The target is a DUF2188 domain-containing protein from Devosia. Its site combines helices, loops and a little of one strand, and the binder is an antibody Fv.

Target sequence: MTTQDQAFYSSENGDQWLLVGRGTEHAKVRHQPNASSGGQVRDVALKDFLSREQNTPQGVALRHLMDDEAEEPRSGRP

Starting Fv: VH: QVQLVESGGGVVQPGRSLRLSCAASGFTFSNYHMHWVRQAPGKGLEWVAIIRDDGSKKYYADSVKGRFTISRDNSKNTLHLQMNSLRAEDTAIYYCAREVHFYEEGPYLGKIDVWGQGTTVTVSS VL: QSVLTQPPSVSEAPRQRVTISCSGSSSNSADLDINWYQQFPGKAPKLLIYYDDVRRSGVSDRFSGSKSGTSASLAISGLQSEDEAYYYCAAADSSGNSYVFGGGTKLTVL

Co-folded model of the target and the binder:
Amino acid sequence: MTTQDQAFYSSENGDQWLLVGRGTEHAKVRHQPNASSGGQVRDVALKDFLSREQNTPQGVALRHLMDDEAEEPRSGRP
Amino acid sequence: QVQLVESGGGVVQPGRSLRLSCAASGFTFSNYHMHWVRQAPGKGLEWVAIIRDDGSKKYYADSVKGRFTISRDNSKNTLHLQMNSLRAEDTAIYYCAREVHFYEEGPYLGKIDVWGQGTTVTVSS
Amino acid sequence: QSVLTQPPSVSEAPRQRVTISCSGSSSNSADLDINWYQQFPGKAPKLLIYYDDVRRSGVSDRFSGSKSGTSASLAISGLQSEDEAYYYCAAADSSGNSYVFGGGTKLTVL
């Protein structure tokens, strides 16, 4: 799977936020509501998302992804 | 654990050449554009050059065009700056710097987020 | 290249708030997203704020960025002696072909 197919944050309600189009001219943040909630997928420009949501749980997760992507702790083996 | 380590600085006479190197570790080097940025003693930061993540394009500040060449080897995680026809005004600390970049509809989004400790070049008679 | 203009120095008392301005020329640049750097003497610069107002992880919330038109600002509240440093605004150009730094601002905490 590519990084474009993975959420950088998932809420307890099952909503997902993804960084779509990373490495292309069309990178953006996708909010994918839990399908059972009836909400609609929304796409937002990366800069606009960060400016408005940098302190939300999903915003903090994205900032960590962008700021420290090579420094994430490695999981031990199960 | 992201780290950039410059080397190759020294004292040289005007008109001579030096080659700077930068060793990268702790990240996927080939995903990032790389820069050289310099700072003369007591002066501000001056951008010198950029090379694209895949090495496909290179751009230079006007002050160094035709004299400096930026290059990278993604198999060895290294960045280089070949500096020819050195002048006294090239005396500076030279920093290797990583850029995180994104393309969007509209302006390019980029930021230099990681710097090395720098290597000092002194051009003196 | 674009030009980013900063005051050469600013000063303020401890515990107070200071702002550092960064003015771009619209005639010499496309829309620029301003990044802010802190540099202590003898050290490499450190990214504090990017894309005008996004704080890098681990940077104190005493630091904030804002932008209006071609003018950007870095604000530092609750000033501490450890904040004495040089501060640079910077931007990638709209095509990603270059990067530009402002002239830098020396902050003194009196």

None of these antibodies has been made or assayed; structures and outcomes alike are computed. Residues marked heavy or light are the antibody's, numbered sequentially along each chain, and the rest are the target's. Each step applies swaps to the working design, the best so far, and only improvements are kept.

Is it true that light Y50F and light S57V, replacing two residues that hydrogen-bond to D67, would leave binding unaffected?

Yes, predicted binding is essentially unchanged, so the start remains the working design. Light F50 rests against M66 and light V57 against R63 and H64, perhaps offsetting the lost hydrogen bonds.

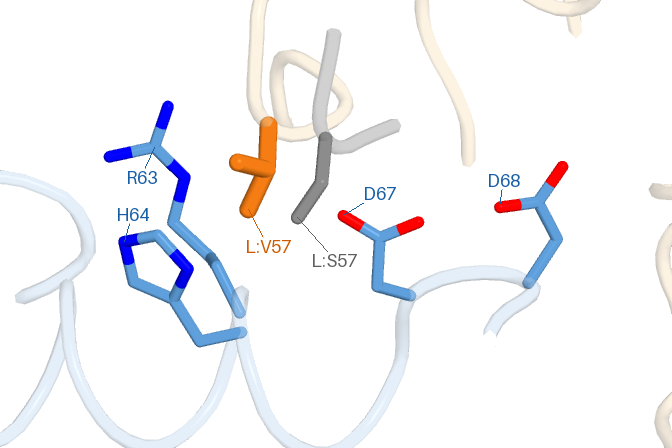
Light S57V, with the old side chain gray, the new one orange, and target R63, H64, D67 and D68 blue. Here and below, any dashes link polar atoms that lie close in one sampled model; the discussion ignores those that don't recur across predictions.

Should heavy Y103V, heavy E105D and light S57V be avoided? The first two positions, in CDR-H3, touch the target loop around E25, while the serine bonds to D67.

No, they boost predicted binding and are kept. Heavy V103 touches E25, heavy D105 has no stable partner, and light V57 lies against R63, H64 and D67. Valine may suit that helical surface, though no swap earns the credit alone.

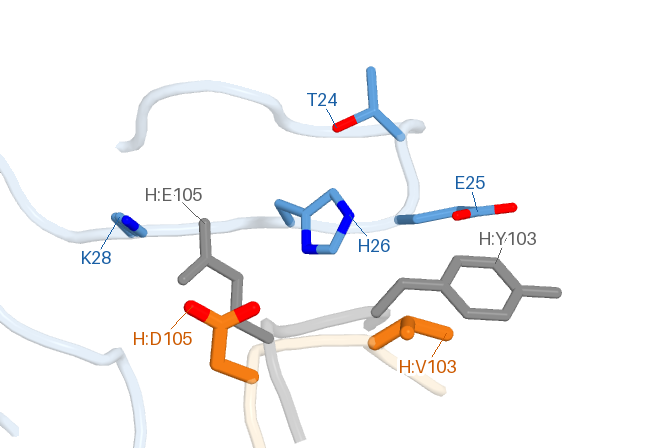
Heavy Y103V and E105D beside target T24, E25 and H26.

Is heavy K111Y with light Y50F an upgrade over the working design? The CDR-H3 lysine forms a salt bridge with D67, and the framework tyrosine grazes R63, M66 and D67.

No, it is a large predicted downgrade. No reliable bound arrangement emerges, so contacts cannot explain the result.

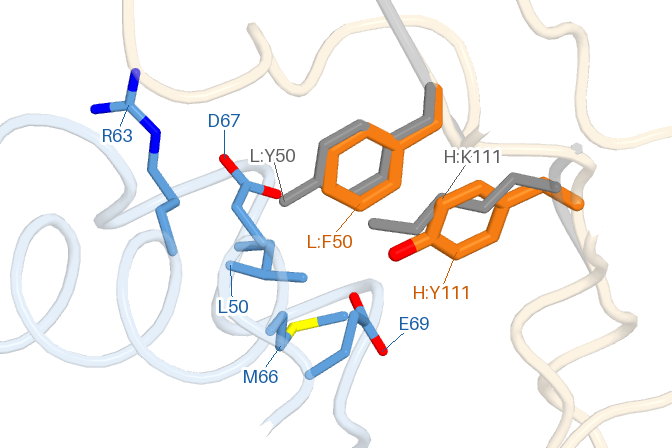
Light Y50F and heavy K111Y laid onto the earlier pose, near target R63, M66 and D67.

What is the verdict on heavy P107G with light Y51F: help, hindrance or neither? The proline makes no lasting contact, and the CDR-L2 tyrosine leans on L50 and M66.

A large help to predicted binding, and both are carried forward. Light F51 keeps those neighbours and adds K47, while the glycine stays clear of the target. Shedding a hydroxyl may suit this greasy patch, or glycine may let CDR-H3 settle better.

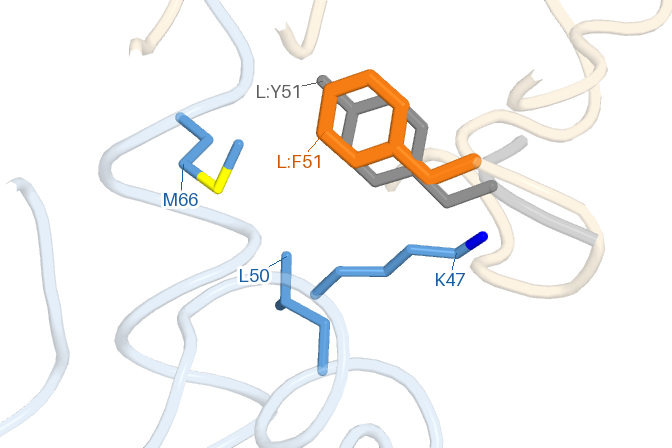
Light Y51F beside target K47, L50 and M66.

Would heavy F102H and heavy E104L leave binding unaffected? In CDR-H3, the phenylalanine nestles among L19, R22, A27, L46 and M66, and the glutamate hydrogen-bonds to the backbone of L46.

No, predicted binding drops sharply. The histidine retains only M66, the leucine touches L46 without bonding, and the antibody shifts. A smaller, polar ring probably fills this largely hydrophobic pocket poorly, and leucine's side chain cannot hydrogen-bond.

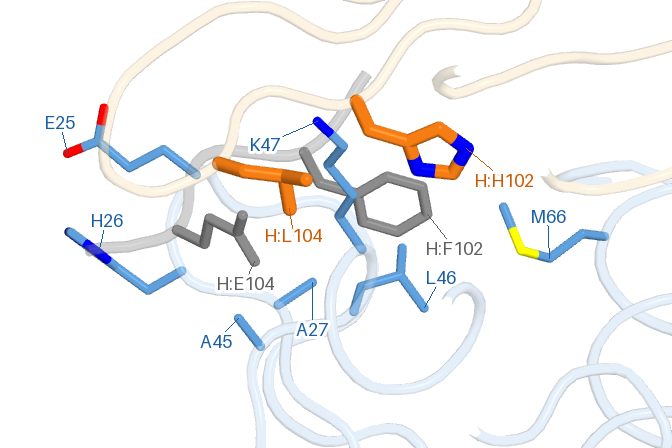
Heavy F102H and E104L near target A27, L46, K47 and M66.

Should heavy K111Y and light Y50F be avoided on the present working design? The lysine still pairs with D67, and the tyrosine brushes L50, R63, M66 and D67.

No, this time they raise predicted binding and are kept. Both new rings press on M66, plausibly extending the hydrophobic cover around it. Only heavy P107G and light Y51F separate this attempt from the earlier one, so the same swaps can fare differently in another background.

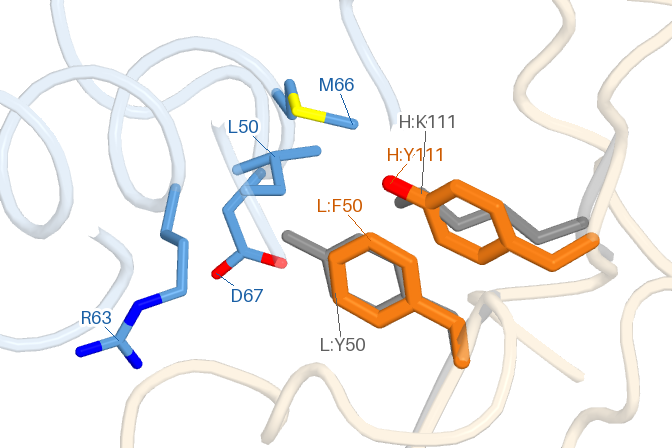
Light Y50F and heavy K111Y with target L50, R63, M66 and D67.

Are heavy F27L, light D53E and light R56P an upgrade? The phenylalanine skims D68, the aspartate bonds to S51 and Q54, and the arginine forms a salt bridge with D67.

No, they are a steep predicted downgrade. The leucine loses touch and the glutamate preserves both bonds, but proline gives up the salt bridge. That loss, or proline's constraint on the CDR-L2 backbone, is the likeliest cause.

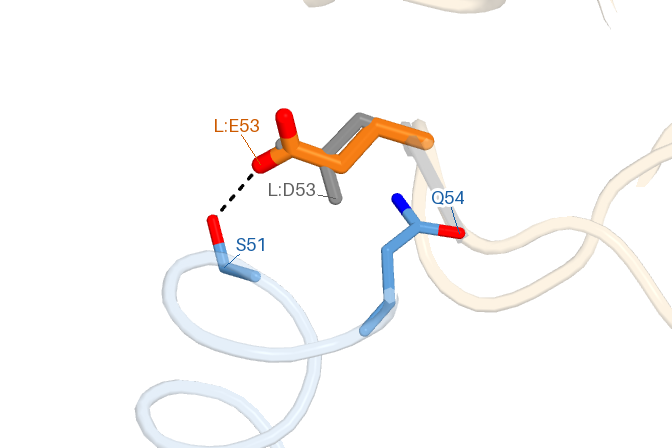
Light D53E beside target S51 and Q54.

Do light D52H and light D53N help, hinder or neither? The first aspartate pairs with K47, and the second bonds to S51 and Q54.

They hinder predicted binding. The asparagine keeps the hydrogen bonds, but the histidine finds no steady partner, suggesting that negative charge near K47 matters.

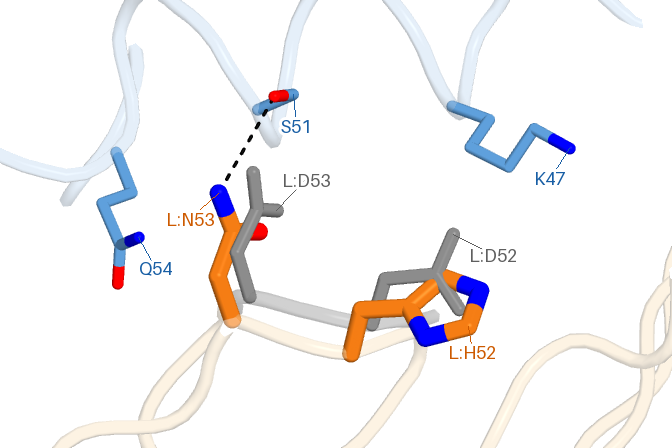
Light D52H and D53N near target K47, S51 and Q54.

Is binding indifferent to heavy F102V and heavy D105E? The phenylalanine fills its pocket between L19, L46 and M66, and the aspartate hydrogen-bonds to H26.

No, binding is expected to fall. Glutamate keeps the H26 bond, whereas valine scarcely reaches A27 and L46, so hydrophobicity without bulk seems insufficient.

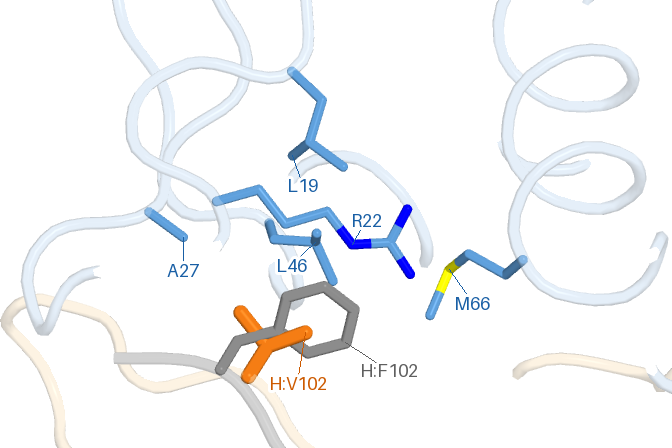
Heavy F102V among target L19, R22, A27, L46 and M66.

Should heavy G110A and light F50Y be avoided, given that the glycine has no regular contact and the phenylalanine touches M66?

Yes, predicted binding drops. The alanine adds no contact and the tyrosine still meets M66, so the contacts leave the decline unexplained.

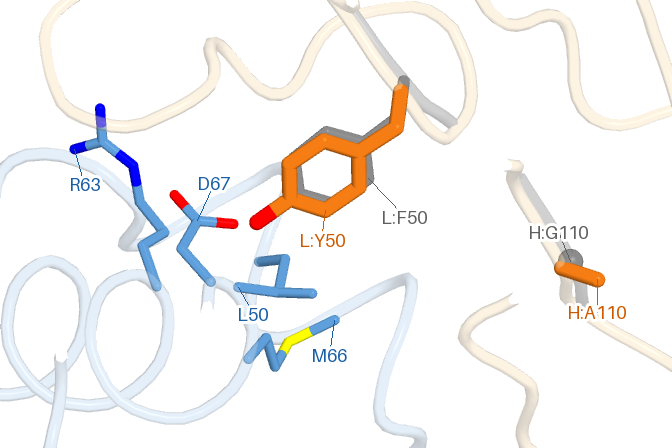
Light F50Y and heavy G110A near target L50, R63, M66 and D67.

Is heavy E104Q with light V54I an upgrade? The glutamate bonds to the L46 backbone, and the valine sits against L50, Q54 and R63.

No, it is a large predicted downgrade. Glutamine adds a bond to the K47 backbone and isoleucine also reaches S51, but heavy F102 loses L19 and light F51 loses L50. The missing charge or extra bulk may disturb neighbouring packing.

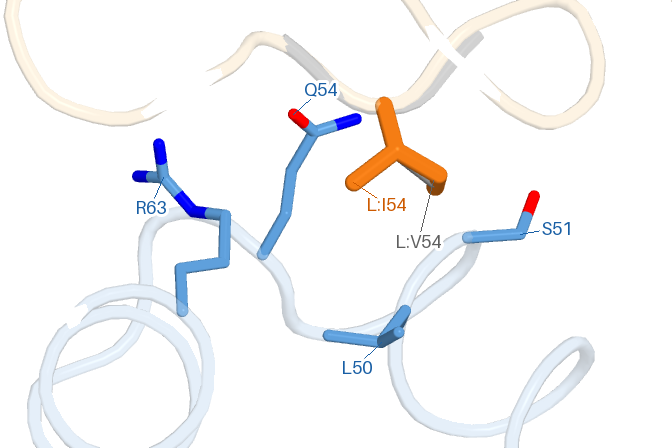
Light V54I beside target L50, S51, Q54 and R63.

How about heavy F27L with heavy E104N, replacing a faint D68 contact and the bond to the L46 backbone: help, hindrance or neither?

A major hindrance to predicted binding. The leucine touches nothing consistently, and the asparagine lies against H26 instead of L46, perhaps because it lacks both glutamate's reach and its charge.

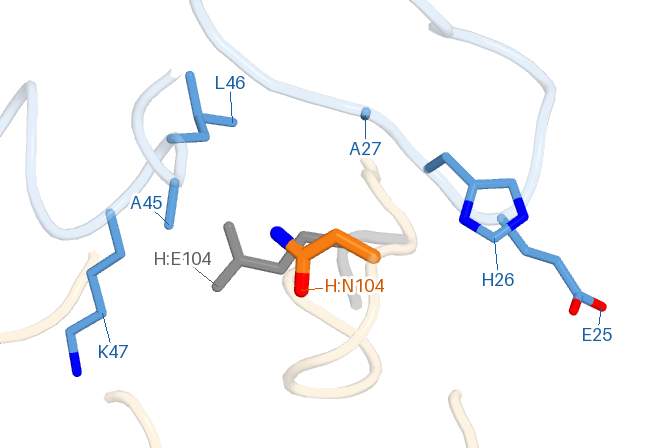
Heavy E104N near target H26, L46 and K47.

Would binding be unaffected by heavy V103G, heavy E104Y and light V57S? Heavy V103 touches E25 and pairs backbones with H26 and A27, the glutamate holds L46, and light V57 meets R63 and H64.

No, predicted binding falls steeply. Glycine and serine make only glancing contacts, while the tyrosine leaves L46 and bonds backbone to backbone with E25. Several anchors probably loosen at once.

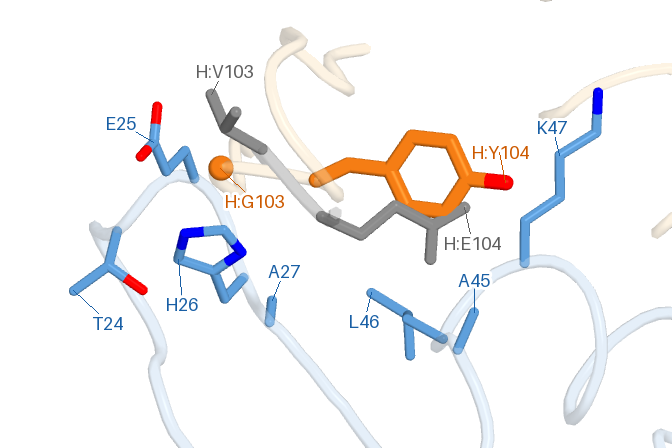
Heavy V103G and E104Y near target E25, H26, A27 and L46.

Should heavy F27L and heavy N31M, in CDR-H1, be avoided? The phenylalanine grazes D68 and the asparagine touches M1.

Not necessarily; they are predicted to be neutral and are not kept. The leucine loses contact and the methionine just brushes R22 and E69. This loop seems peripheral, suggesting that heavy F27L is not behind the earlier drops.

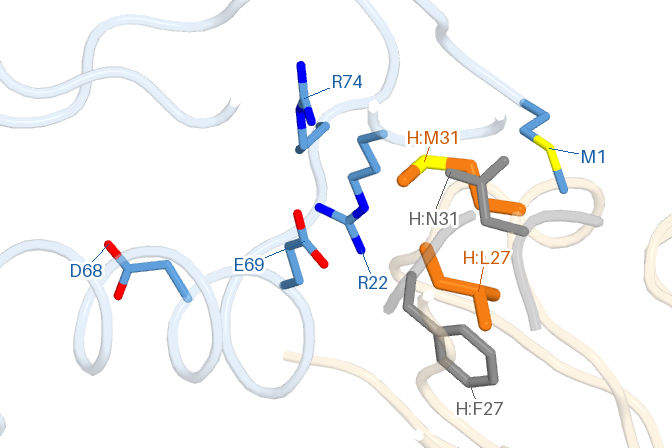
Heavy F27L and N31M with target M1, R22, D68 and E69.

Is heavy E104D with light F50Y an upgrade, where glutamate bonds to the L46 backbone and phenylalanine rests on M66?

No, it is a predicted downgrade. Aspartate bonds to the backbone of L46 and K47 and tyrosine keeps M66, but heavy F102 loses L19. The shorter acid may tug the loop out of place, or the added hydroxyl may be unwelcome.

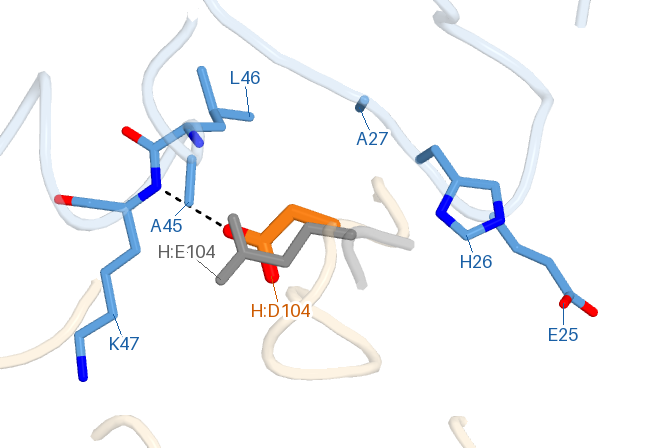
Heavy E104D near target A45, L46 and K47.

The best design overall carries heavy Y103V, E105D, P107G and K111Y with light Y50F, Y51F and S57V, and is predicted to bind far better than the start.

Final Fv: VH: QVQLVESGGGVVQPGRSLRLSCAASGFTFSNYHMHWVRQAPGKGLEWVAIIRDDGSKKYYADSVKGRFTISRDNSKNTLHLQMNSLRAEDTAIYYCAREVHFVEDGGYLGYIDVWGQGTTVTVSS VL: QSVLTQPPSVSEAPRQRVTISCSGSSSNSADLDINWYQQFPGKAPKLLIFFDDVRRVGVSDRFSGSKSGTSASLAISGLQSEDEAYYYCAAADSSGNSYVFGGGTKLTVL

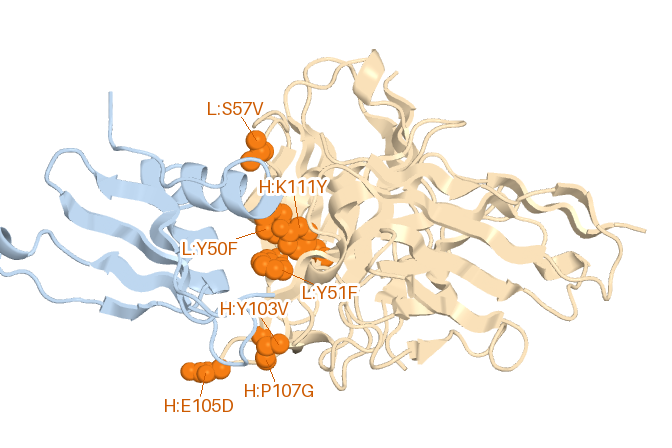
The final complex, with the target pale blue, the antibody pale orange and the changed side chains as orange spheres.

The predictions favor an interface carried by CDR-H3 and CDR-L2. It wants a large hydrophobic ring at heavy 102, and aromatic rings at heavy 111, light 50 and light 51 around target M66 and L50. Valines suit heavy 103, light 54 and light 57. The favored polar anchors are heavy E104 on the L46 backbone, light D33 and D52 on target K47, and light R56 on D67.

Although the swaps are never tried singly, the predictions argue against shrinking heavy F102, breaking the CDR-L2 salt bridges, or replacing heavy E104, even with its closest chemical relatives.